Side-chain substitutions in a nanobody against a Pseudomonas DUF6957 protein

The site on the DUF6957 domain-containing protein from Pseudomonas posed a mixed chemical problem. Leucines and alanines on a helix, together with a nearby phenylalanine, offered nonpolar surface to bury, but beside them lay acidic side chains, which are costly to take out of water without a polar partner. Structures and binding effects were all evaluated by computation, and none was measured.

Target sequence: MVNELLEHVFYGPGHMLPGSGLDDELLLAAAREEFNGQQYRVVREWLILDVMVSEDFERLVSARGLQPAILFSQRVIFDSTGIKQGGVLLSGFMRHFEDCFFKAEEMVYVLGGRGARKHISMPALKELSKACKAVRQLPI

Starting nanobody (VHH), 116 residues: QLQLVESGGGLVQAGGSLRLSCTASGSNLDMGWFRQGPGKEREFVAVISRLLGLTYYVDSVKGRFTISRDNAKNTLYLQMNSLKSEDTAVYYCAAGNMISMPFRYWGKGTRVTVSS

The two are predicted to dock like this:
């Protein structure tokens, strides 16, 4: 049951999206130029997850200038806050998405390489969040 | 409203040099050069970032071509040295964000013919 929820997120249908085609070295340098002085992360192996929420919850999120979509990544290659990279992450809710830039409530995410946009249920998101926390607690 | 105008193309012998120019009106974007040879798809040549001048080249032109930008003149250059017949193409100036290529804005192109 839990594995089926996560299996649908990773292997289920979605819309493929391009990210930046730059290699890591150039992508990091270009991102530093673009977002100097701002908080940002550069990620690969990413999904944009449209969270299936109630109409009331959507209104609460919209009142804050946000949308009920989040970013999931399995490979953080840079984090301006200095937190250790290489792990998985889930972002806050989306403020704006355009081109290769996912603007979350907390910072900007620069999207490297191909990813996808998919829907996720609240139960599946809860399980994904638990899995992300478990990975982050492991050494290395 | 961005307008890109290329110039400097022409006929040159193999081993020779040529300098392309591209004038851009009011652009604060990354810029680059692309080319399309006879019977081929358009390919990336070089790009330069708008603020720090970070450059990136396709492998086939490294060491022979140099991209540069004169911000005071709003002009992009491509210095092409040690030209080969394989460099024969229509060269296009382009502008946009290099992180999210392909670029959004394109010139009409300038023709370069390298004779052997």
């Amino acid at each position: 049951m839990v594995n089926e929820l996560l299996e649908h997120v990773f292997y289920g249908p979605g819309h493929m999206l391009p990210g930046s085609g730059l290699d890591d070295e150039l992508l990091l340098a270009a991102a530093r130029e673009e977002f100097n002085g701002q908080q940002y992360r550069v990620v690969r192996e990413w999904l944009i997850l449209d969270v299936m929420v109630s109409e009331d919850f959507e209104r609460l999120v919209s009142a804050r200038g946000l949308q009920p979509a989040i970013l999931f990544s399995q490979r953080v290659i840079f984090d301006s806050t200095g937190i250790k990279q290489g792990g998985v992450l889930l972002s806050g809710f989306m403020r704006h998405f355009e081109d290769c830039f996912f603007k979350a409530e907390e910072m900007v995410y620069v999207l490297g390489g191909r990813g996808a946009r998919k829907h996720i249920s609240m139960p599946a998101l809860k399980e994904l969040s638990k899995a992300c926390k478990a990975v982050r607690q492991l050494p290395i | 409203q961005l307008q890109l105008v290329e110039s400097g193309g022409g006929l040159v012998q193999a081993g020779g040099s040529l300098r392309l120019s591209c004038t851009a009106s009011g652009s604060n974007l990354d810029m680059g050069w692309f080319r399309q040879g006879p019977g081929k798809e358009r390919e990336f040549v070089a790009v330069i970032s708008r603020l720090l001048g970070l450059t990136y080249y396709v492998d086939s032109v490294k060491g022979r071509f140099t991209i540069s930008r004169d911000n005071a003149k709003n002009t992009l250059y491509l210095q092409m040295n040690s030209l080969k017949s394989e460099d024969t193409a229509v060269y296009y100036c382009a502008a946009g964000n290099m992180i999210s290529m392909p670029f959004r804005y394109w010139g009409k192109g300038t023709r370069v013919t390298v004779s052997s």

Numbering ran sequentially along each chain, not by an antibody scheme. In the starting model, binder S49, R50, L51 and L52, around the second binding loop, met target E33 and E34, while binder I99 in the third loop lay among target L27, A30, A31 and F101. At each step a script made a substitution in the baseline, the best design so far.

Binder substitution L54V kept predicted affinity at about the starting level. Leucine had rested against target A29, whereas valine, in a different pose, met target L6, F10 and Y11 and made a backbone hydrogen bond to Y11. Because the whole binder had moved, this said little about the local fit, and the baseline stayed.

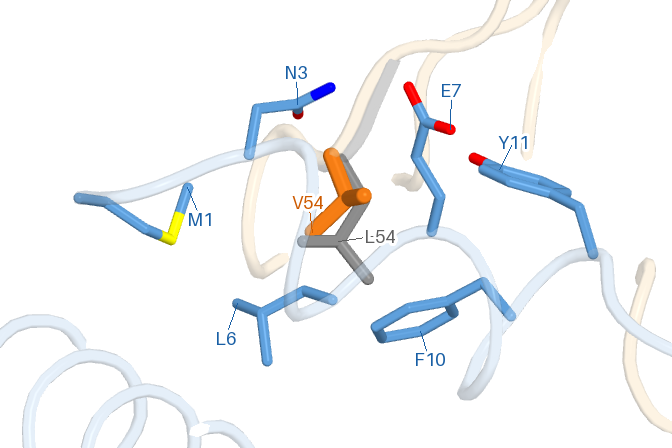
Binder L54V near target L6, F10 and Y11, with the old binder laid onto the new pose, the old side chain gray, the new one orange and target residues blue. Each close-up shows one of several predicted models, with close polar atoms joined by dashes; a bond that most other predictions lack is treated as absent in the text.

Variant L52G was predicted to be strongly affinity-enhancing and became the baseline. Leucine had touched target E33 and made a backbone hydrogen bond to it, while glycine had no lasting contact. Binder L54 gained target A30, and binder R50 lost its salt bridge to target E34. These contacts hardly explained the gain; glycine's backbone freedom may have let the loop settle better.

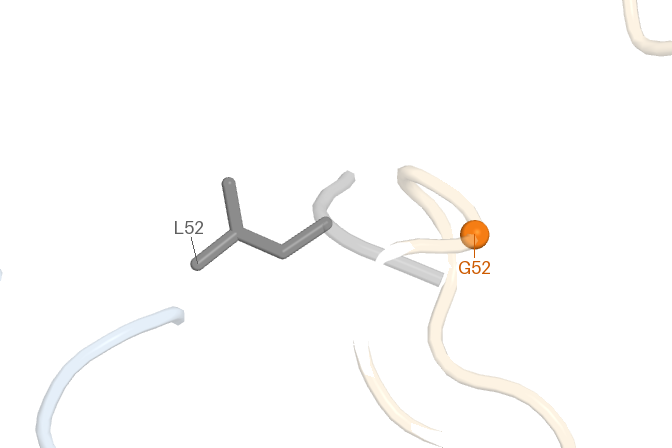
Binder L52G, with the old binder laid onto the new pose and no target residue near enough to draw.

I99V in the binder greatly weakened modelled binding. Isoleucine had combined its nonpolar contacts with a backbone hydrogen bond to target S20, but the valine variant could not be placed reliably. Valine is just one carbon smaller, which suggested a space that needed filling closely.

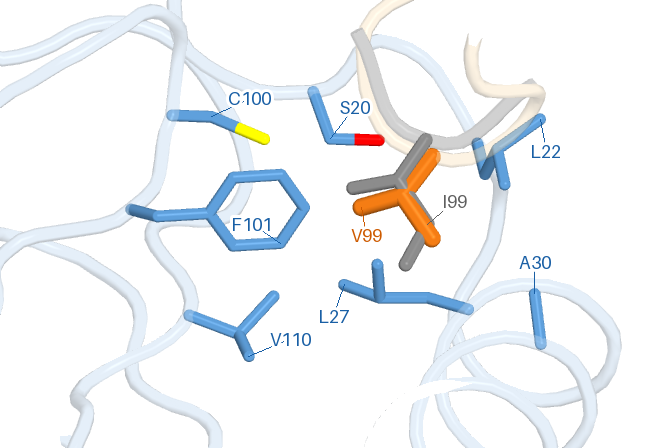
Binder I99V among target S20, L27, A30, F101 and V110.

With I99T included, the binder was expected to fall far short of the baseline. Again the pose was too uncertain for contacts to be read. Threonine is about the size of valine and carries a hydroxyl, probably a poor match for the nonpolar surroundings of isoleucine.

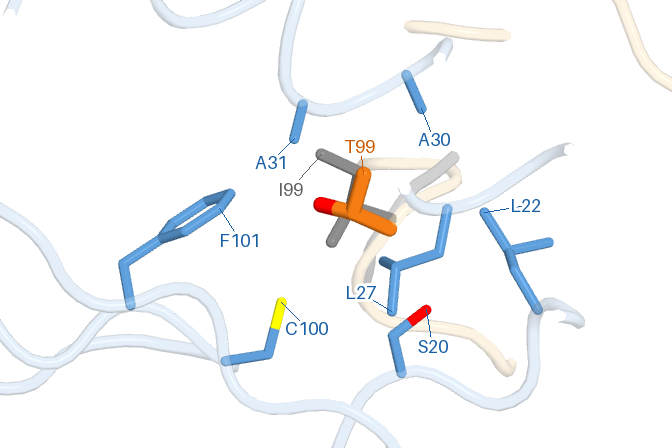
Binder I99T among target S20, L27, A30, A31 and F101.

I99L sent predicted binding sharply down against the baseline. Leucine kept the bond to target S20 and the contacts with target A30, A31 and F101, but exchanged target L27 for E34, while binder R50 regained its salt bridge. As leucine and isoleucine are isomers, shape appeared to matter as well as volume.

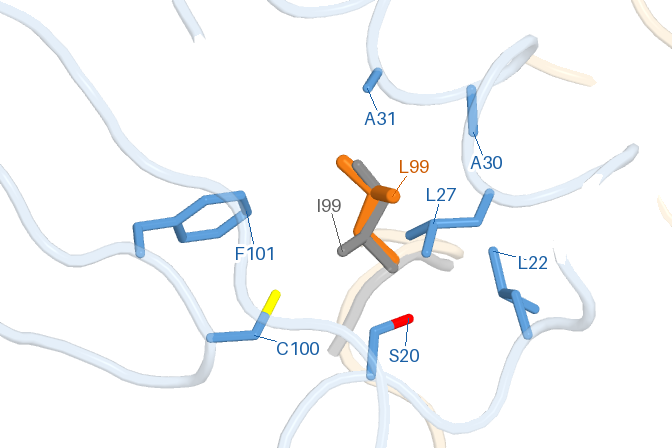
Binder I99L among target S20, L27, A30, A31 and F101.

In the second loop, R50K held computed affinity near baseline and was not kept. Arginine had only grazed target E33. Lysine formed a salt bridge with target E34, but binder N97 lost its hydrogen bond to that glutamate, so one interaction may have offset the other.

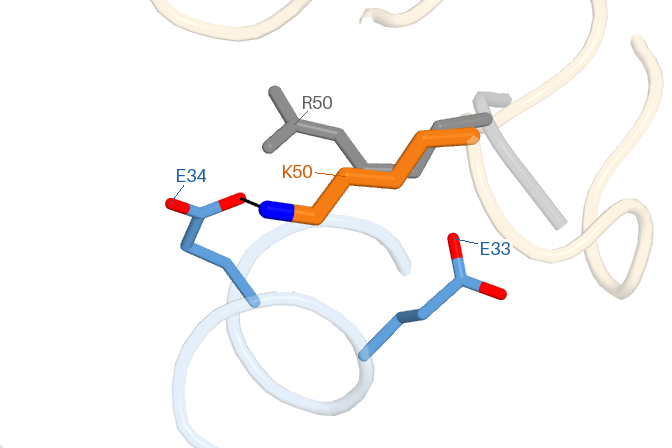
Binder R50K beside target E33 and E34.

Variant N97V was modelled as strongly affinity-lowering. Asparagine had both touched target F101 and hydrogen-bonded to target E34, and valine kept only the first contact. Binder R50 regained its salt bridge and binder D30 moved clear of the like-charged target E33, yet neither compensated. This border between nonpolar and acidic surface seemed to suit an amide better than a branched hydrocarbon.

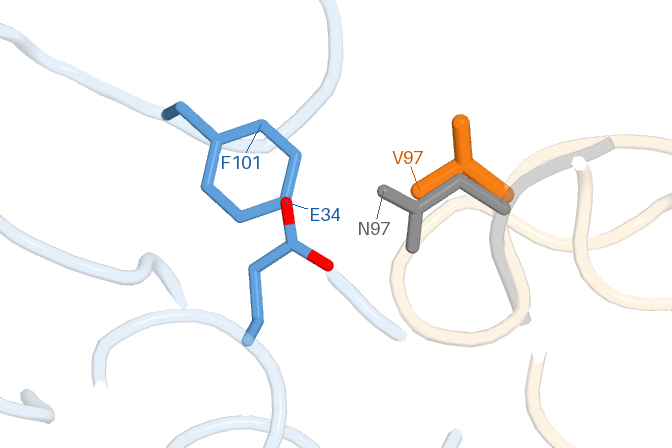
Binder N97V beside target E34 and F101.

P102K in the binder's third loop greatly strengthened predicted binding and was carried forward with L52G. Proline had made no consistent contact, and lysine only brushed target D99. Elsewhere, binder R50 settled against target E34 and binder I99 reached target V110. A positive charge near an acid may have helped, as may release from proline's backbone constraint; this step could not separate the two.

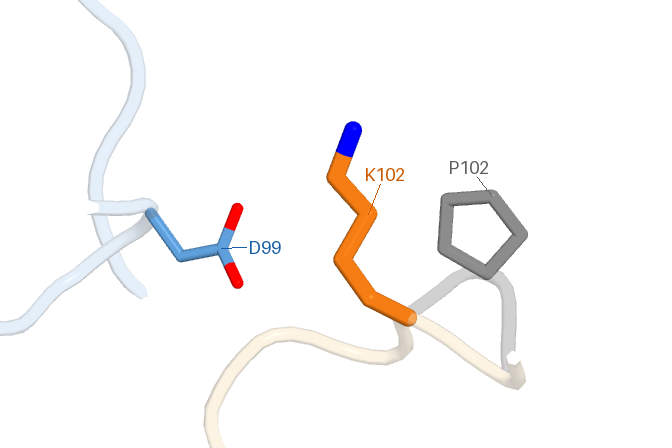
Binder P102K near target D99, with the old binder laid onto the new pose.

With R50H included, the binder was expected to track the new baseline closely. Histidine traded arginine's contact and salt bridge with target E34 for contact and hydrogen bonds with target E33, while binder I99 lost target L27 and V110. Either glutamate seemed an adequate partner, and arginine stayed.

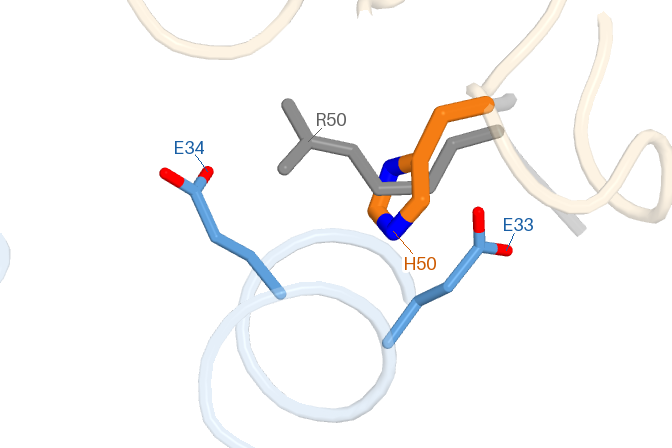
Binder R50H beside target E33 and E34.

S49H took modelled binding far below the baseline. Serine had hydrogen-bonded to target E33, whereas histidine merely leaned on it. Binder L51 also lost its backbone hydrogen bond and contact with that glutamate, and binder R50 no longer lay against target E34. The bulky ring probably displaced a stretch of loop that the small hydroxyl had held close.

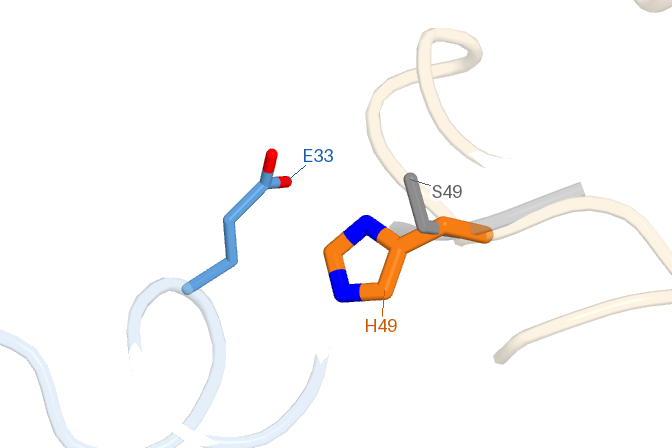
Binder S49H beside target E33.

Relative to the baseline, S100N lowered predicted affinity. Serine had touched target D99, and asparagine added a hydrogen bond to it and contact with target C100. Binder K102 gained a salt bridge to target D99 and binder G53 a backbone hydrogen bond to target E33, while binder M98 lost target L26. The added contacts gave no clear account of the decline.

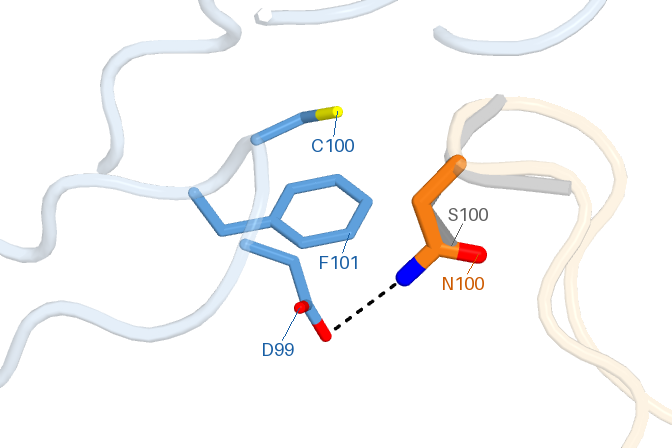
Binder S100N beside target D99, C100 and F101.

Variant I99A was computed to be strongly affinity-lowering. The backbone hydrogen bond to target S20 survived, but contacts with target L27, A30, A31, F101 and V110 vanished. Binder G53 again bonded to target E33, and binder M98 left target L26. Together with the valine, threonine and leucine variants, this pointed to a need for isoleucine's particular size and branching.

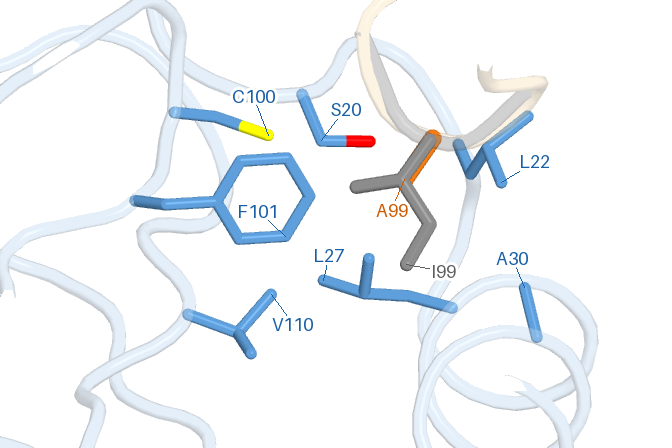
Binder I99A among target S20, L27, A30, F101 and V110.

N97A in the binder weakened predicted binding. Like valine, alanine kept contact with target F101 and gave up the hydrogen bond to target E34. Binder Y56 and M98 both lost target L26, although binder G53 gained its backbone bond. Both replacements at this position suggested a preference for the polar amide.

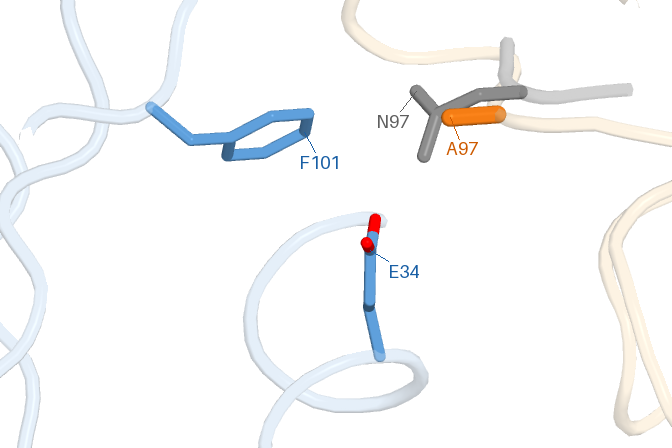
Binder N97A beside target E34 and F101.

With Y56D included, the binder was expected to stay level with the baseline. Aspartate lay against target L26 as tyrosine had, so the aromatic ring appeared dispensable for this contact.

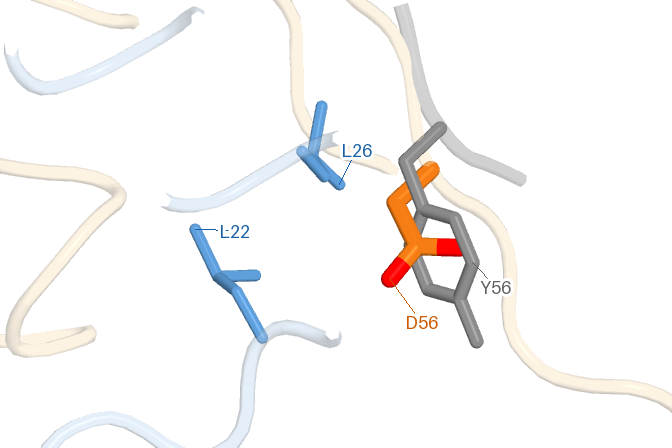
Binder Y56D near target L22 and L26.

Y56E left modelled binding essentially flat. Glutamate also preserved the contact with target L26. Tolerance of both acids suggested a partly exposed position where a charge could remain in water. Tyrosine stayed in the baseline.

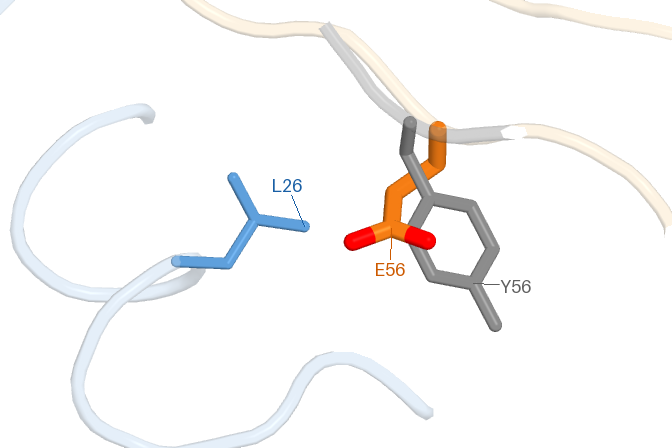
Binder Y56E near target L26.

L54E kept computed affinity at about baseline and was not retained. Glutamate held leucine's contacts with target L26 and A29 but lost target A30, and binder G53 gained its backbone bond to target E33. The methylene groups of glutamate may have stood in for part of the leucine.

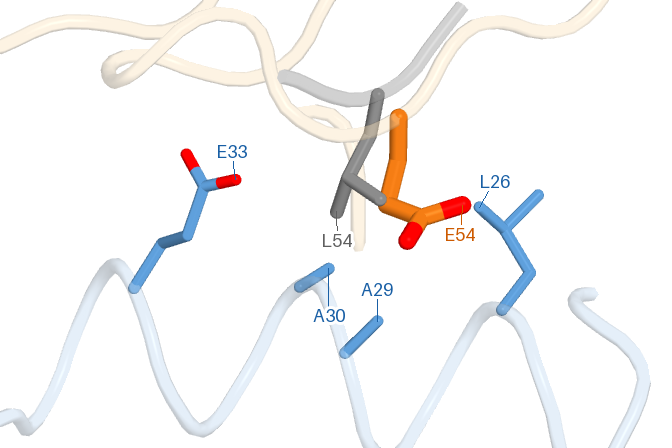
Binder L54E beside target L26, A29, A30 and E33.

Variant R50K, now in the presence of P102K, was predicted to be affinity-preserving, and arginine again stayed. Lysine kept the salt bridge to target E34, though not the close packing, and added a backbone hydrogen bond to target E33. Binder N97 lost its bond to target E34, and binder I99 lost target L27 and V110. Those contacts alone were therefore unlikely to explain the sensitivity of binder positions 97 and 99.

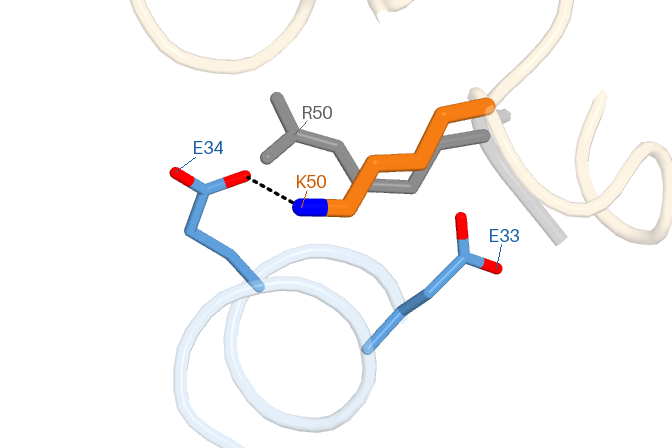
Binder R50K with target E33 and E34.

L54V, made this time alongside L52G/P102K, strengthened predicted binding and was kept. Valine retained target L26 and A29 and gave up target A30, while binder G53 gained its backbone bond to target E33 and binder M98 lost target L26. Glutamate had produced similar contacts without a gain, so a compact nonpolar side chain may simply have fitted the helix better. The same substitution had been neutral in the starting design, indicating that its value depended on the other residues present.

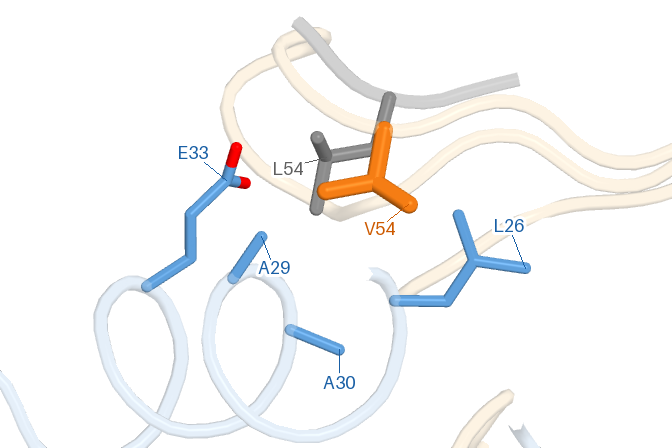
Binder L54V beside target L26, A29, A30 and E33.

The highest-ranked variant was L52G/L54V/P102K, with a confidently modelled interface and far better predicted binding than the start.

Final sequence: QLQLVESGGGLVQAGGSLRLSCTASGSNLDMGWFRQGPGKEREFVAVISRLGGVTYYVDSVKGRFTISRDNAKNTLYLQMNSLKSEDTAVYYCAAGNMISMKFRYWGKGTRVTVSS

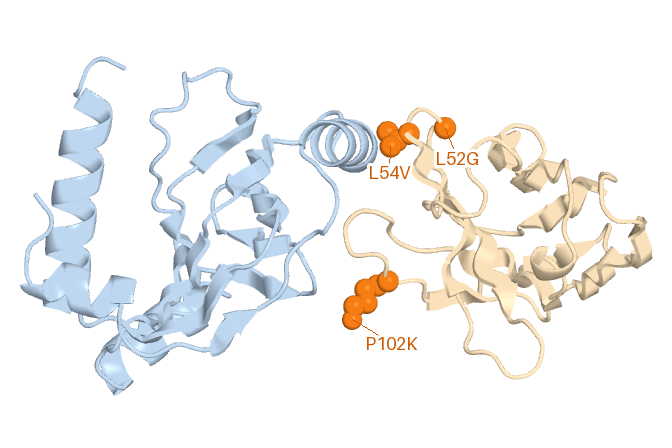
The whole final complex, with the target pale blue, the binder pale orange and side chains that differ from the start as orange spheres.

Overall, the predictions favored an interface carried by two parts of the binder. In the third loop, isoleucine at 99 filled the space among target L27, A30, A31, F101 and V110, supported by asparagine at 97 between target E34 and F101 and a small serine at 100. Lysine was preferred to proline at binder 102, near target D99. Around the second loop, serine at 49 and backbone hydrogen bonds from binder 50, 51 and 53 held target E33, with flexible glycine favored at binder 52 and, in that improved design, compact valine at 54.

Binder position 50 accepted arginine, lysine or histidine, and 56 accepted tyrosine or either acid. The predictions argued against shrinking or reshaping binder I99, making N97 nonpolar, or enlarging S49 or S100, even when the replacement appeared to add contacts.